# Mutating a minibinder against an anti-sigma factor antagonist

The target is an anti-sigma factor antagonist from an unclassified Streptomyces.

Target sequence: MDHEAVGTAGLGRRLHVEVGQHGSSTVFTPAGELDHHTADLLAEPITKAVEEGATRLVVDCSGLEFCDSTGLNVLLGARLQAEARGGAVHLAAMRPTVARVFEITGADSVFSVHETLDQALQE

Starting binder: REKYEEILYAFFREFRRRYERGEVDAEEMIKLFKRVFRELSGDDDEELEEGVEEFKALVAAFKRIRRLR

Structure prediction before any mutation:
Amino acid sequence: MDHEAVGTAGLGRRLHVEVGQHGSSTVFTPAGELDHHTADLLAEPITKAVEEGATRLVVDCSGLEFCDSTGLNVLLGARLQAEARGGAVHLAAMRPTVARVFEITGADSVFSVHETLDQALQE
Amino acid sequence: REKYEEILYAFFREFRRRYERGEVDAEEMIKLFKRVFRELSGDDDEELEEGVEEFKALVAAFKRIRRLR
Repeated sequence: MDHEAVGTAGLGRRLHVEVGQHGSSTVFTPAGELDHHTADLLAEPITKAVEEGATRLVVDCSGLEFCDSTGLNVLLGARLQAEARGGAVHLAAMRPTVARVFEITGADSVFSVHETLDQALQE
Repeated sequence: REKYEEILYAFFREFRRRYERGEVDAEEMIKLFKRVFRELSGDDDEELEEGVEEFKALVAAFKRIRRLR
């Protein structure tokens, strides 16, 4: 399979999502802004991974610069999909600007939130 | 951009405070937000609509999350 097609998508100003594996975890690394214009760029790979059997999902938020209610709903949907199969969603390394939407809505109480990616990858 | 974000979260914080005390319902706060935000968006109807939709979506997410807890 040729990886070059992903690297030339030209979406550098909005959102780019890398997907990888680390042990039993499927790791999603969004970089940029997660909002109503870009939500599918994260939602679609998550749904695909869950349909393929992924259960432990880790979202590395270290490159996430912005997240609005639409981005929050993508993650809540991911939580629903994973938990329906006995899995879970872990969020790591949120910047303060992103963490704020989670705090003000109370979303931080329904996810496994970690300060670092390494912590999220430890079971 | 950043200006509107501050206003959005300030309104939402006030909504949450009043809602938890039973002093306001969501529909009343959405109307108030729309009126104030219209004055700040300067007749940019697209920005007004986007801001109002975001506020509504945050209200819905907040209510949904409370039921999960």

All structures and binding changes described here are computational predictions, not experimental observations.

## Step 1

Problem: What does R13D, in the binder's first helix, do to the starting design?

Solution: It is predicted to diminish binding, so the starting design remains the incumbent. Aspartate touches the target's I104, as arginine does. Elsewhere, binder F12 gains target T105 and binder E5 loses target F66, but these shifts do not clearly explain the decline.

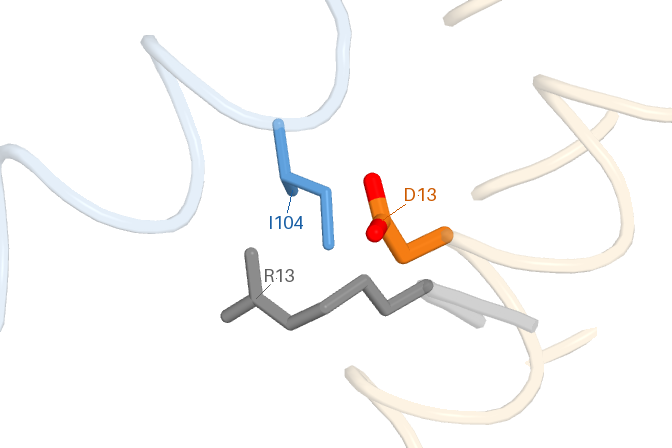
R13D beside target I104, with the old side chain gray, the new one orange and target residues blue. The close-ups each come from a single predicted structure, whose polar contacts are dashed; a bond that most other predictions lack is treated as absent in the text.

## Step 2

Problem: How does E54D+F62Y+I65L, in the third helix, fare?

Solution: It ranks far lower and is discarded. In the incumbent, E54 hydrogen-bonds to target S69, F62 meets target T105, and I65 lies against target L76 and T105 through A107. The variant has no reliable modelled placement. Shorter reach, an added hydroxyl or altered branching could each contribute.

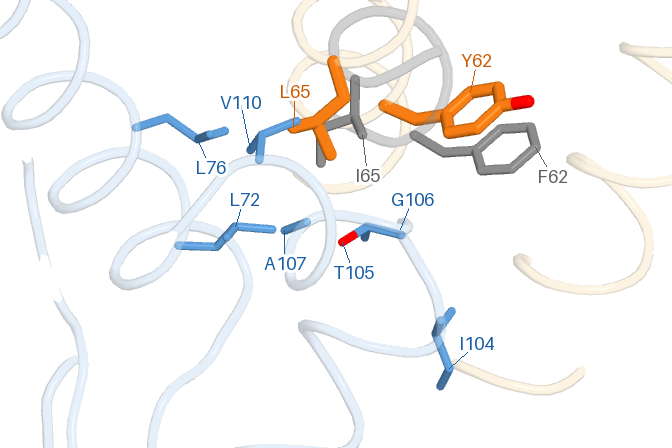
F62Y and I65L near target L72, L76, I104 through A107, and V110.

## Step 3

Problem: What follows from L58A in the third helix?

Solution: The modelled interface deteriorates sharply, and leucine stays. L58 rests against target S69, and with alanine the binder cannot be placed with confidence. Leucine's nonpolar bulk probably fills space at the interface or supports the helix's position.

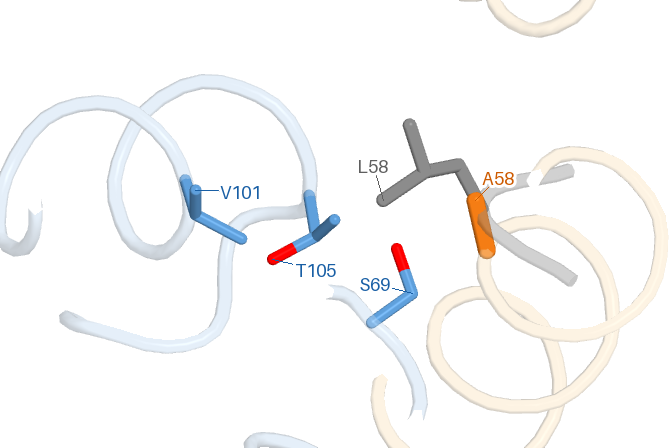
L58A with target S69, V101 and T105.

## Step 4

Problem: Does Y4E, early in the first helix, matter?

Solution: It is predicted to be harmless but brings no gain, so it is not kept. Neither side chain touches the target consistently, which probably explains why an aromatic ring can give way to a charge.

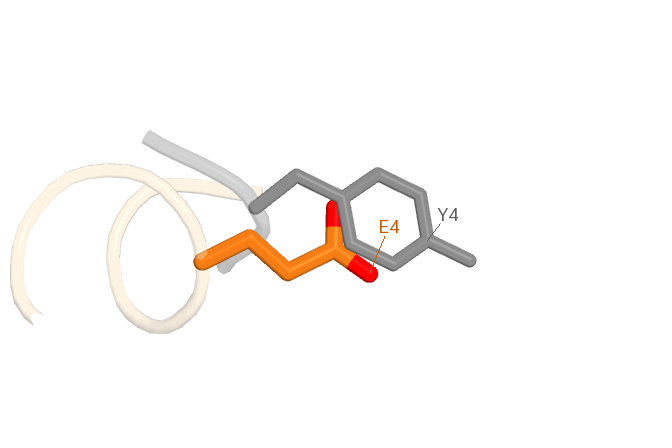
Y4E, with no target residue close enough to draw.

## Step 5

Problem: What is the effect of Y9L+F12I+E54V?

Solution: Predicted binding falls steeply, and the incumbent stands. Its Y9 lies against target R100 and I104, and its F12 also meets I104. The variant, whose position on the target is uncertain, removes both rings and the carboxylate that bonds to target S69. No single loss can be blamed.

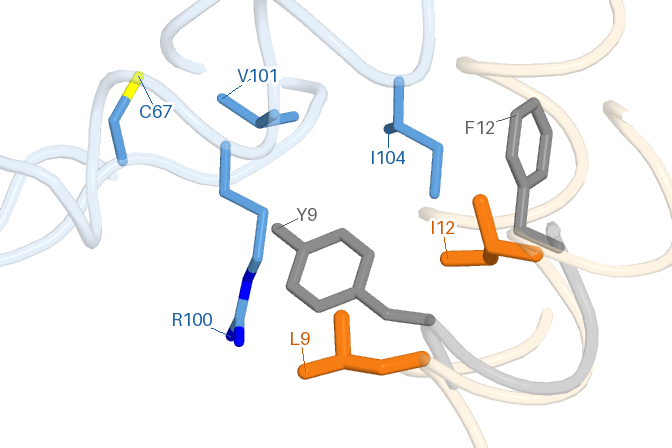
Y9L and F12I, overlaid on the earlier design's pose, with target C67, R100, V101 and I104.

## Step 6

Problem: Where does L58I+A61E+R69S rank?

Solution: It ranks far lower and is dropped, with no dependable binding arrangement. In the incumbent, L58 meets target S69, A61 grazes target L72, and R69 brushes target S109 and V110. Reshaping position 58 or putting a charge beside a leucine could be costly, but neither is tested alone.

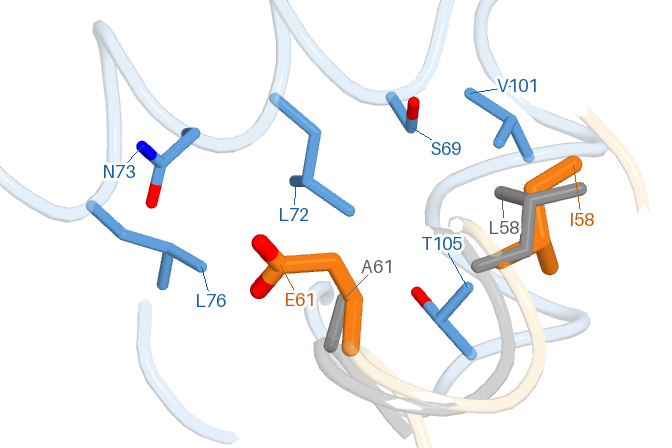
L58I and A61E with target S69, L72, N73, L76, V101 and T105.

## Step 7

Problem: What happens with F12V+V24A+A26P?

Solution: The modelled interface improves, making this the new incumbent. Valine keeps phenylalanine's contact with target I104, so a ring seems unnecessary there. Binder positions 24, in a loop, and 26, in the second helix, have no lasting target contact before or after. They might influence the fold, but the contacts do not explain the gain.

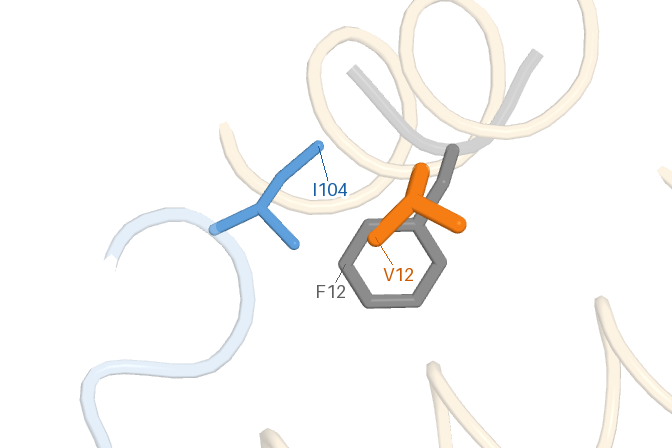
F12V beside target I104.

## Step 8

Problem: How does R16M, in the first helix, compare with the incumbent?

Solution: It is predicted to be harmful and is rejected. R16 hydrogen-bonds to the target backbone at E103 and I104, near the end of a helix where carbonyls are often exposed. Methionine only grazes I104, and its inability to donate a side-chain hydrogen bond is the likely cost.

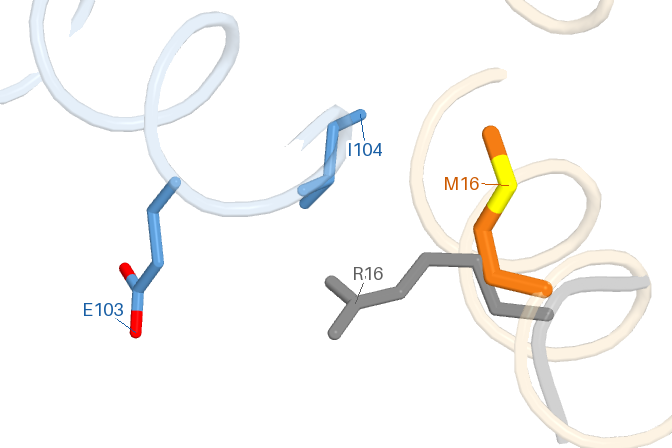
R16M with target E103 and I104.

## Step 9

Problem: What does A61Q+F62S+R64N do in the third helix?

Solution: It is predicted to diminish binding greatly and is not adopted. The incumbent's A61 skims target L72 and T105, F62 meets T105, and R64 hydrogen-bonds to target N73. The variant finds no convincing placement. Polar replacements at 61 and 62 may suit this partly greasy surface poorly, and asparagine may lack arginine's reach.

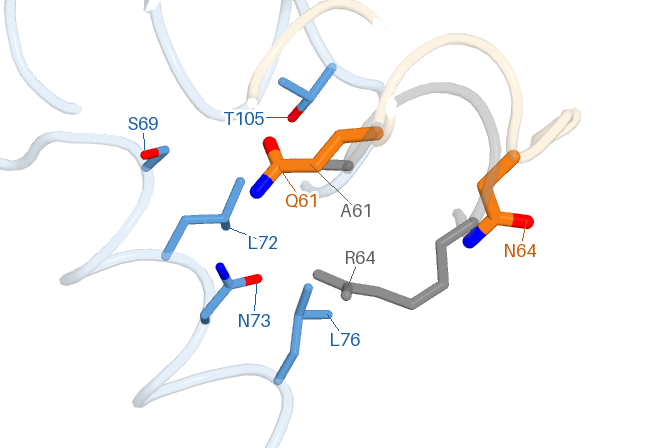
A61Q and R64N, overlaid on the earlier design's pose, with target S69, L72, N73, L76 and T105.

## Step 10

Problem: What is the result of F62V alone?

Solution: It is predicted to boost binding and joins the incumbent. Valine preserves the contact with target T105. Binder R16 now also reaches T105, and binder L68 meets target V110, although R13 loses target I104 and R16 loses its bond to the I104 backbone. A compact but still nonpolar side chain may let the helices settle more favorably.

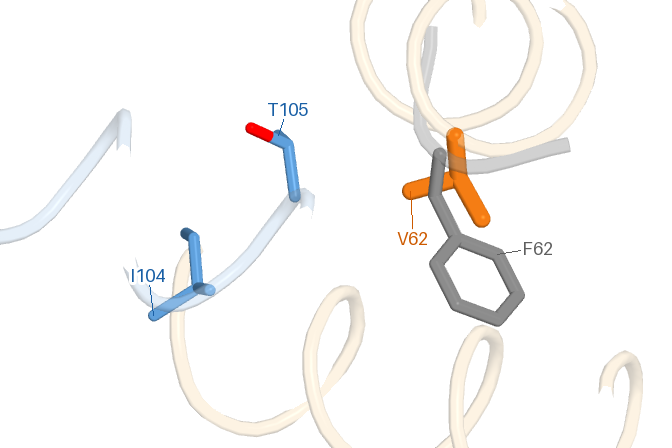
F62V with target I104 and T105.

## Step 11

Problem: How is L58H received in the third helix?

Solution: The variant ranks far lower, so leucine remains. With a flat, polar ring replacing the side chain against target S69, the modelled placement becomes unreliable. Together with the alanine and isoleucine variants, this suggests that leucine's size, shape and nonpolar character matter here.

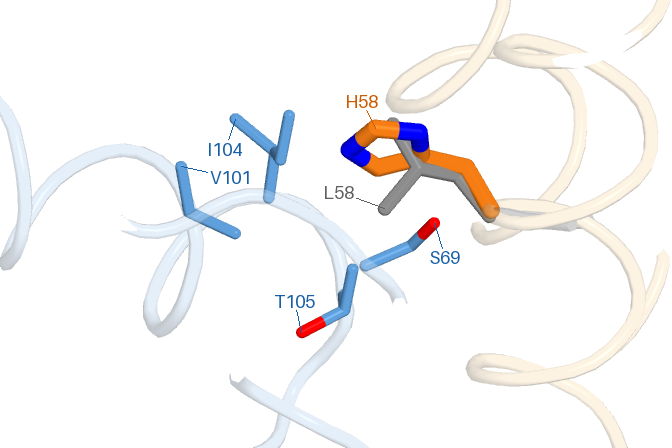
L58H with target S69, V101, I104 and T105.

## Step 12

Problem: What comes of R1S+R16H+A61V?

Solution: The combination is predicted to be helpful and becomes the incumbent. H16 hydrogen-bonds to the target backbone at I104 instead of E103 and keeps contact with T105. Where A61 only skims target L72, V61 sits against T105, which binder I65 relinquishes. Binder R13 regains target I104, while position 1 makes no steady contact either way. A retained donor and fuller packing are plausible benefits, but their shares cannot be separated.

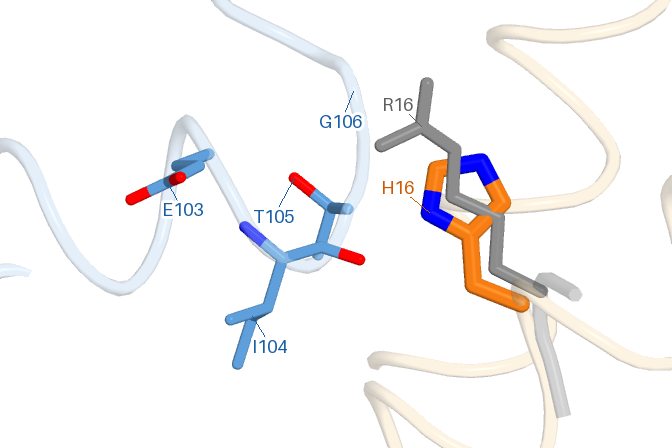
R16H with target E103, I104, T105 and G106.

## Step 13

Problem: Does R13K+V61L+I65L change the ranking?

Solution: It ranks about level, and the incumbent stays. K13 retains target I104. L61 trades target T105 for S69, L72 and N73, while L65 picks up T105, loses G106 and keeps L76, A107 and V110. These similar side chains appear to cover the surface differently but about equally well.

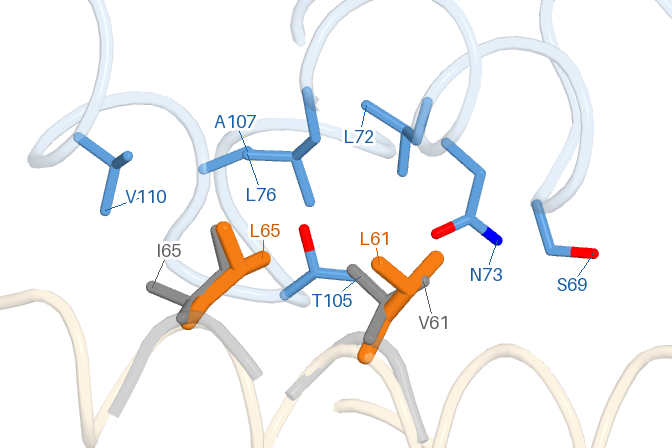
V61L and I65L with target S69, L72, N73, L76, T105, A107 and V110.

## Step 14

Problem: How does E54N+R64M+R69Q perform?

Solution: The modelled interface deteriorates, and the mutations are set aside. N54 loses glutamate's hydrogen bonds to target S69, including its backbone. M64 keeps target L76 but loses the bond to N73. Q69 exchanges contact with target V110 for a bond to S109, and binder V61 gains target S69 and L72. The lost bonds probably outweigh these gains and any relief of repulsion between binder E54 and target D68.

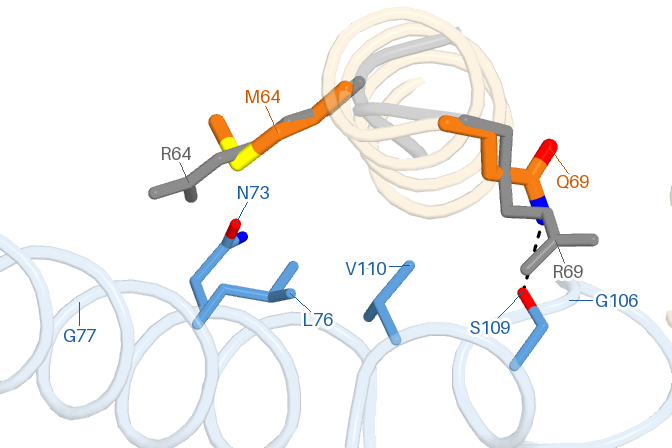
R64M and R69Q with target N73, L76, G77, G106, S109 and V110.

## Step 15

Problem: What is predicted for Y9F+R64K+I65A?

Solution: The set is predicted to be harmless, without displacing the incumbent. F9 keeps target R100, V101 and I104, suggesting that tyrosine's hydroxyl is dispensable. K64 preserves the bond to target N73 and contact with L76. A65 loses L76 and only brushes its other target neighbors. New contacts may compensate: binder L58 meets target T105, binder V61 meets target L72, and binder L68 forms a backbone hydrogen bond to target R79.

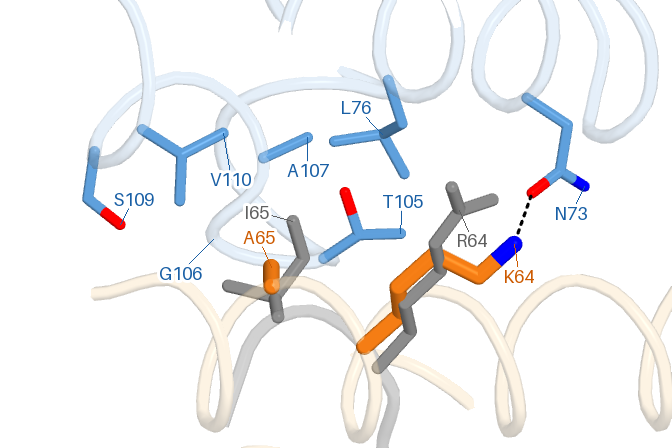
R64K and I65A with target N73, L76, T105 through A107, S109 and V110.

## Step 16

Problem: What does Y9L+H16F+V61F yield?

Solution: It is predicted to be very harmful and is discarded. L9 loses target R100, and F16 touches target T105 and G106 but cannot bond to the I104 backbone. F61 spreads across target L72, L76, T105 and A107, perhaps crowding binder I65, which loses L76 and A107 as binder L68 gains L76. The added nonpolar contact apparently cannot offset the losses, though no mutation is isolated.

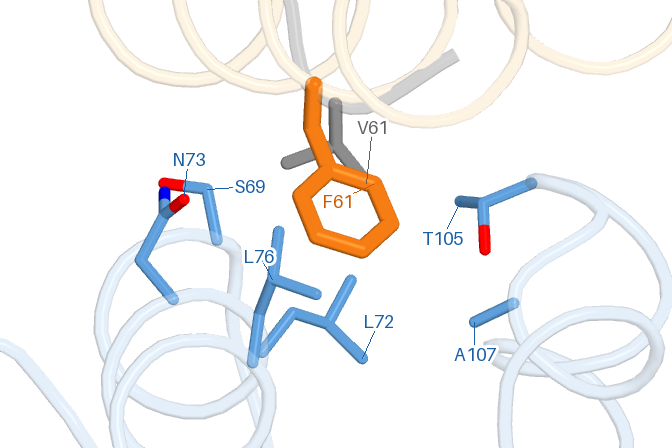
V61F with target S69, L72, N73, L76, T105 and A107.

## Step 17

Problem: What does R13D do to the present incumbent?

Solution: Predicted binding is essentially unchanged, so arginine stays. D13 keeps target I104 and forms a salt bridge with target R100, while binder H16 gains I104 and binder V61 gains target L72. The bridge, absent in step 1, may help explain why the same mutation is tolerated now. Its effect seems to depend on the surrounding design.

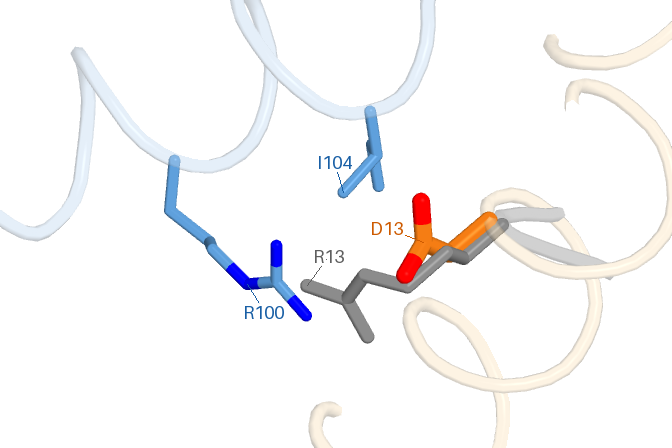
R13D with target R100 and I104.

## The final design and what the target favors

The best design is the incumbent from step 12, carrying R1S+F12V+R16H+V24A+A26P+A61V+F62V. It ranks far higher than the start, and its interface is predicted with confidence.

Final binder: SEKYEEILYAFVREFHRRYERGEADPEEMIKLFKRVFRELSGDDDEELEEGVEEFKALVAVVKRIRRLR

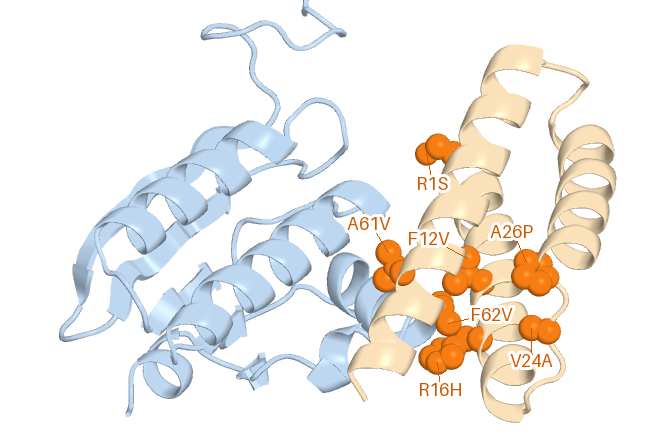
The final complex, with the target pale blue, the binder pale orange and side chains that differ from the start as orange spheres.

On the binder's first helix, the predictions favor an aromatic ring at 9 against target R100, V101 and I104, and a hydrogen-bond donor at 16, histidine or arginine, facing the target backbone around I104. Valine suffices at 12. Position 13 is more flexible, though aspartate's effect depends on context.

On the third helix, they favor glutamate at 54 for target S69, despite nearby D68, and leucine at 58. Modest nonpolar side chains suit 61 and 62 around target T105, with valine ranking above phenylalanine at 62. Position 64 suits arginine or lysine, long donors that reach target N73 while lying against L76. Binder I65, L68 and R69 cover the patch around target V110, with some latitude at 65.

The predictions most clearly discourage replacing L58 or removing the donor at 16. Less certainly, because the mutations come in groups, they discourage replacing E54, losing the ring at 9 or the long donor at 64, and putting polar side chains at 61 and 62 or a bulky ring at 61.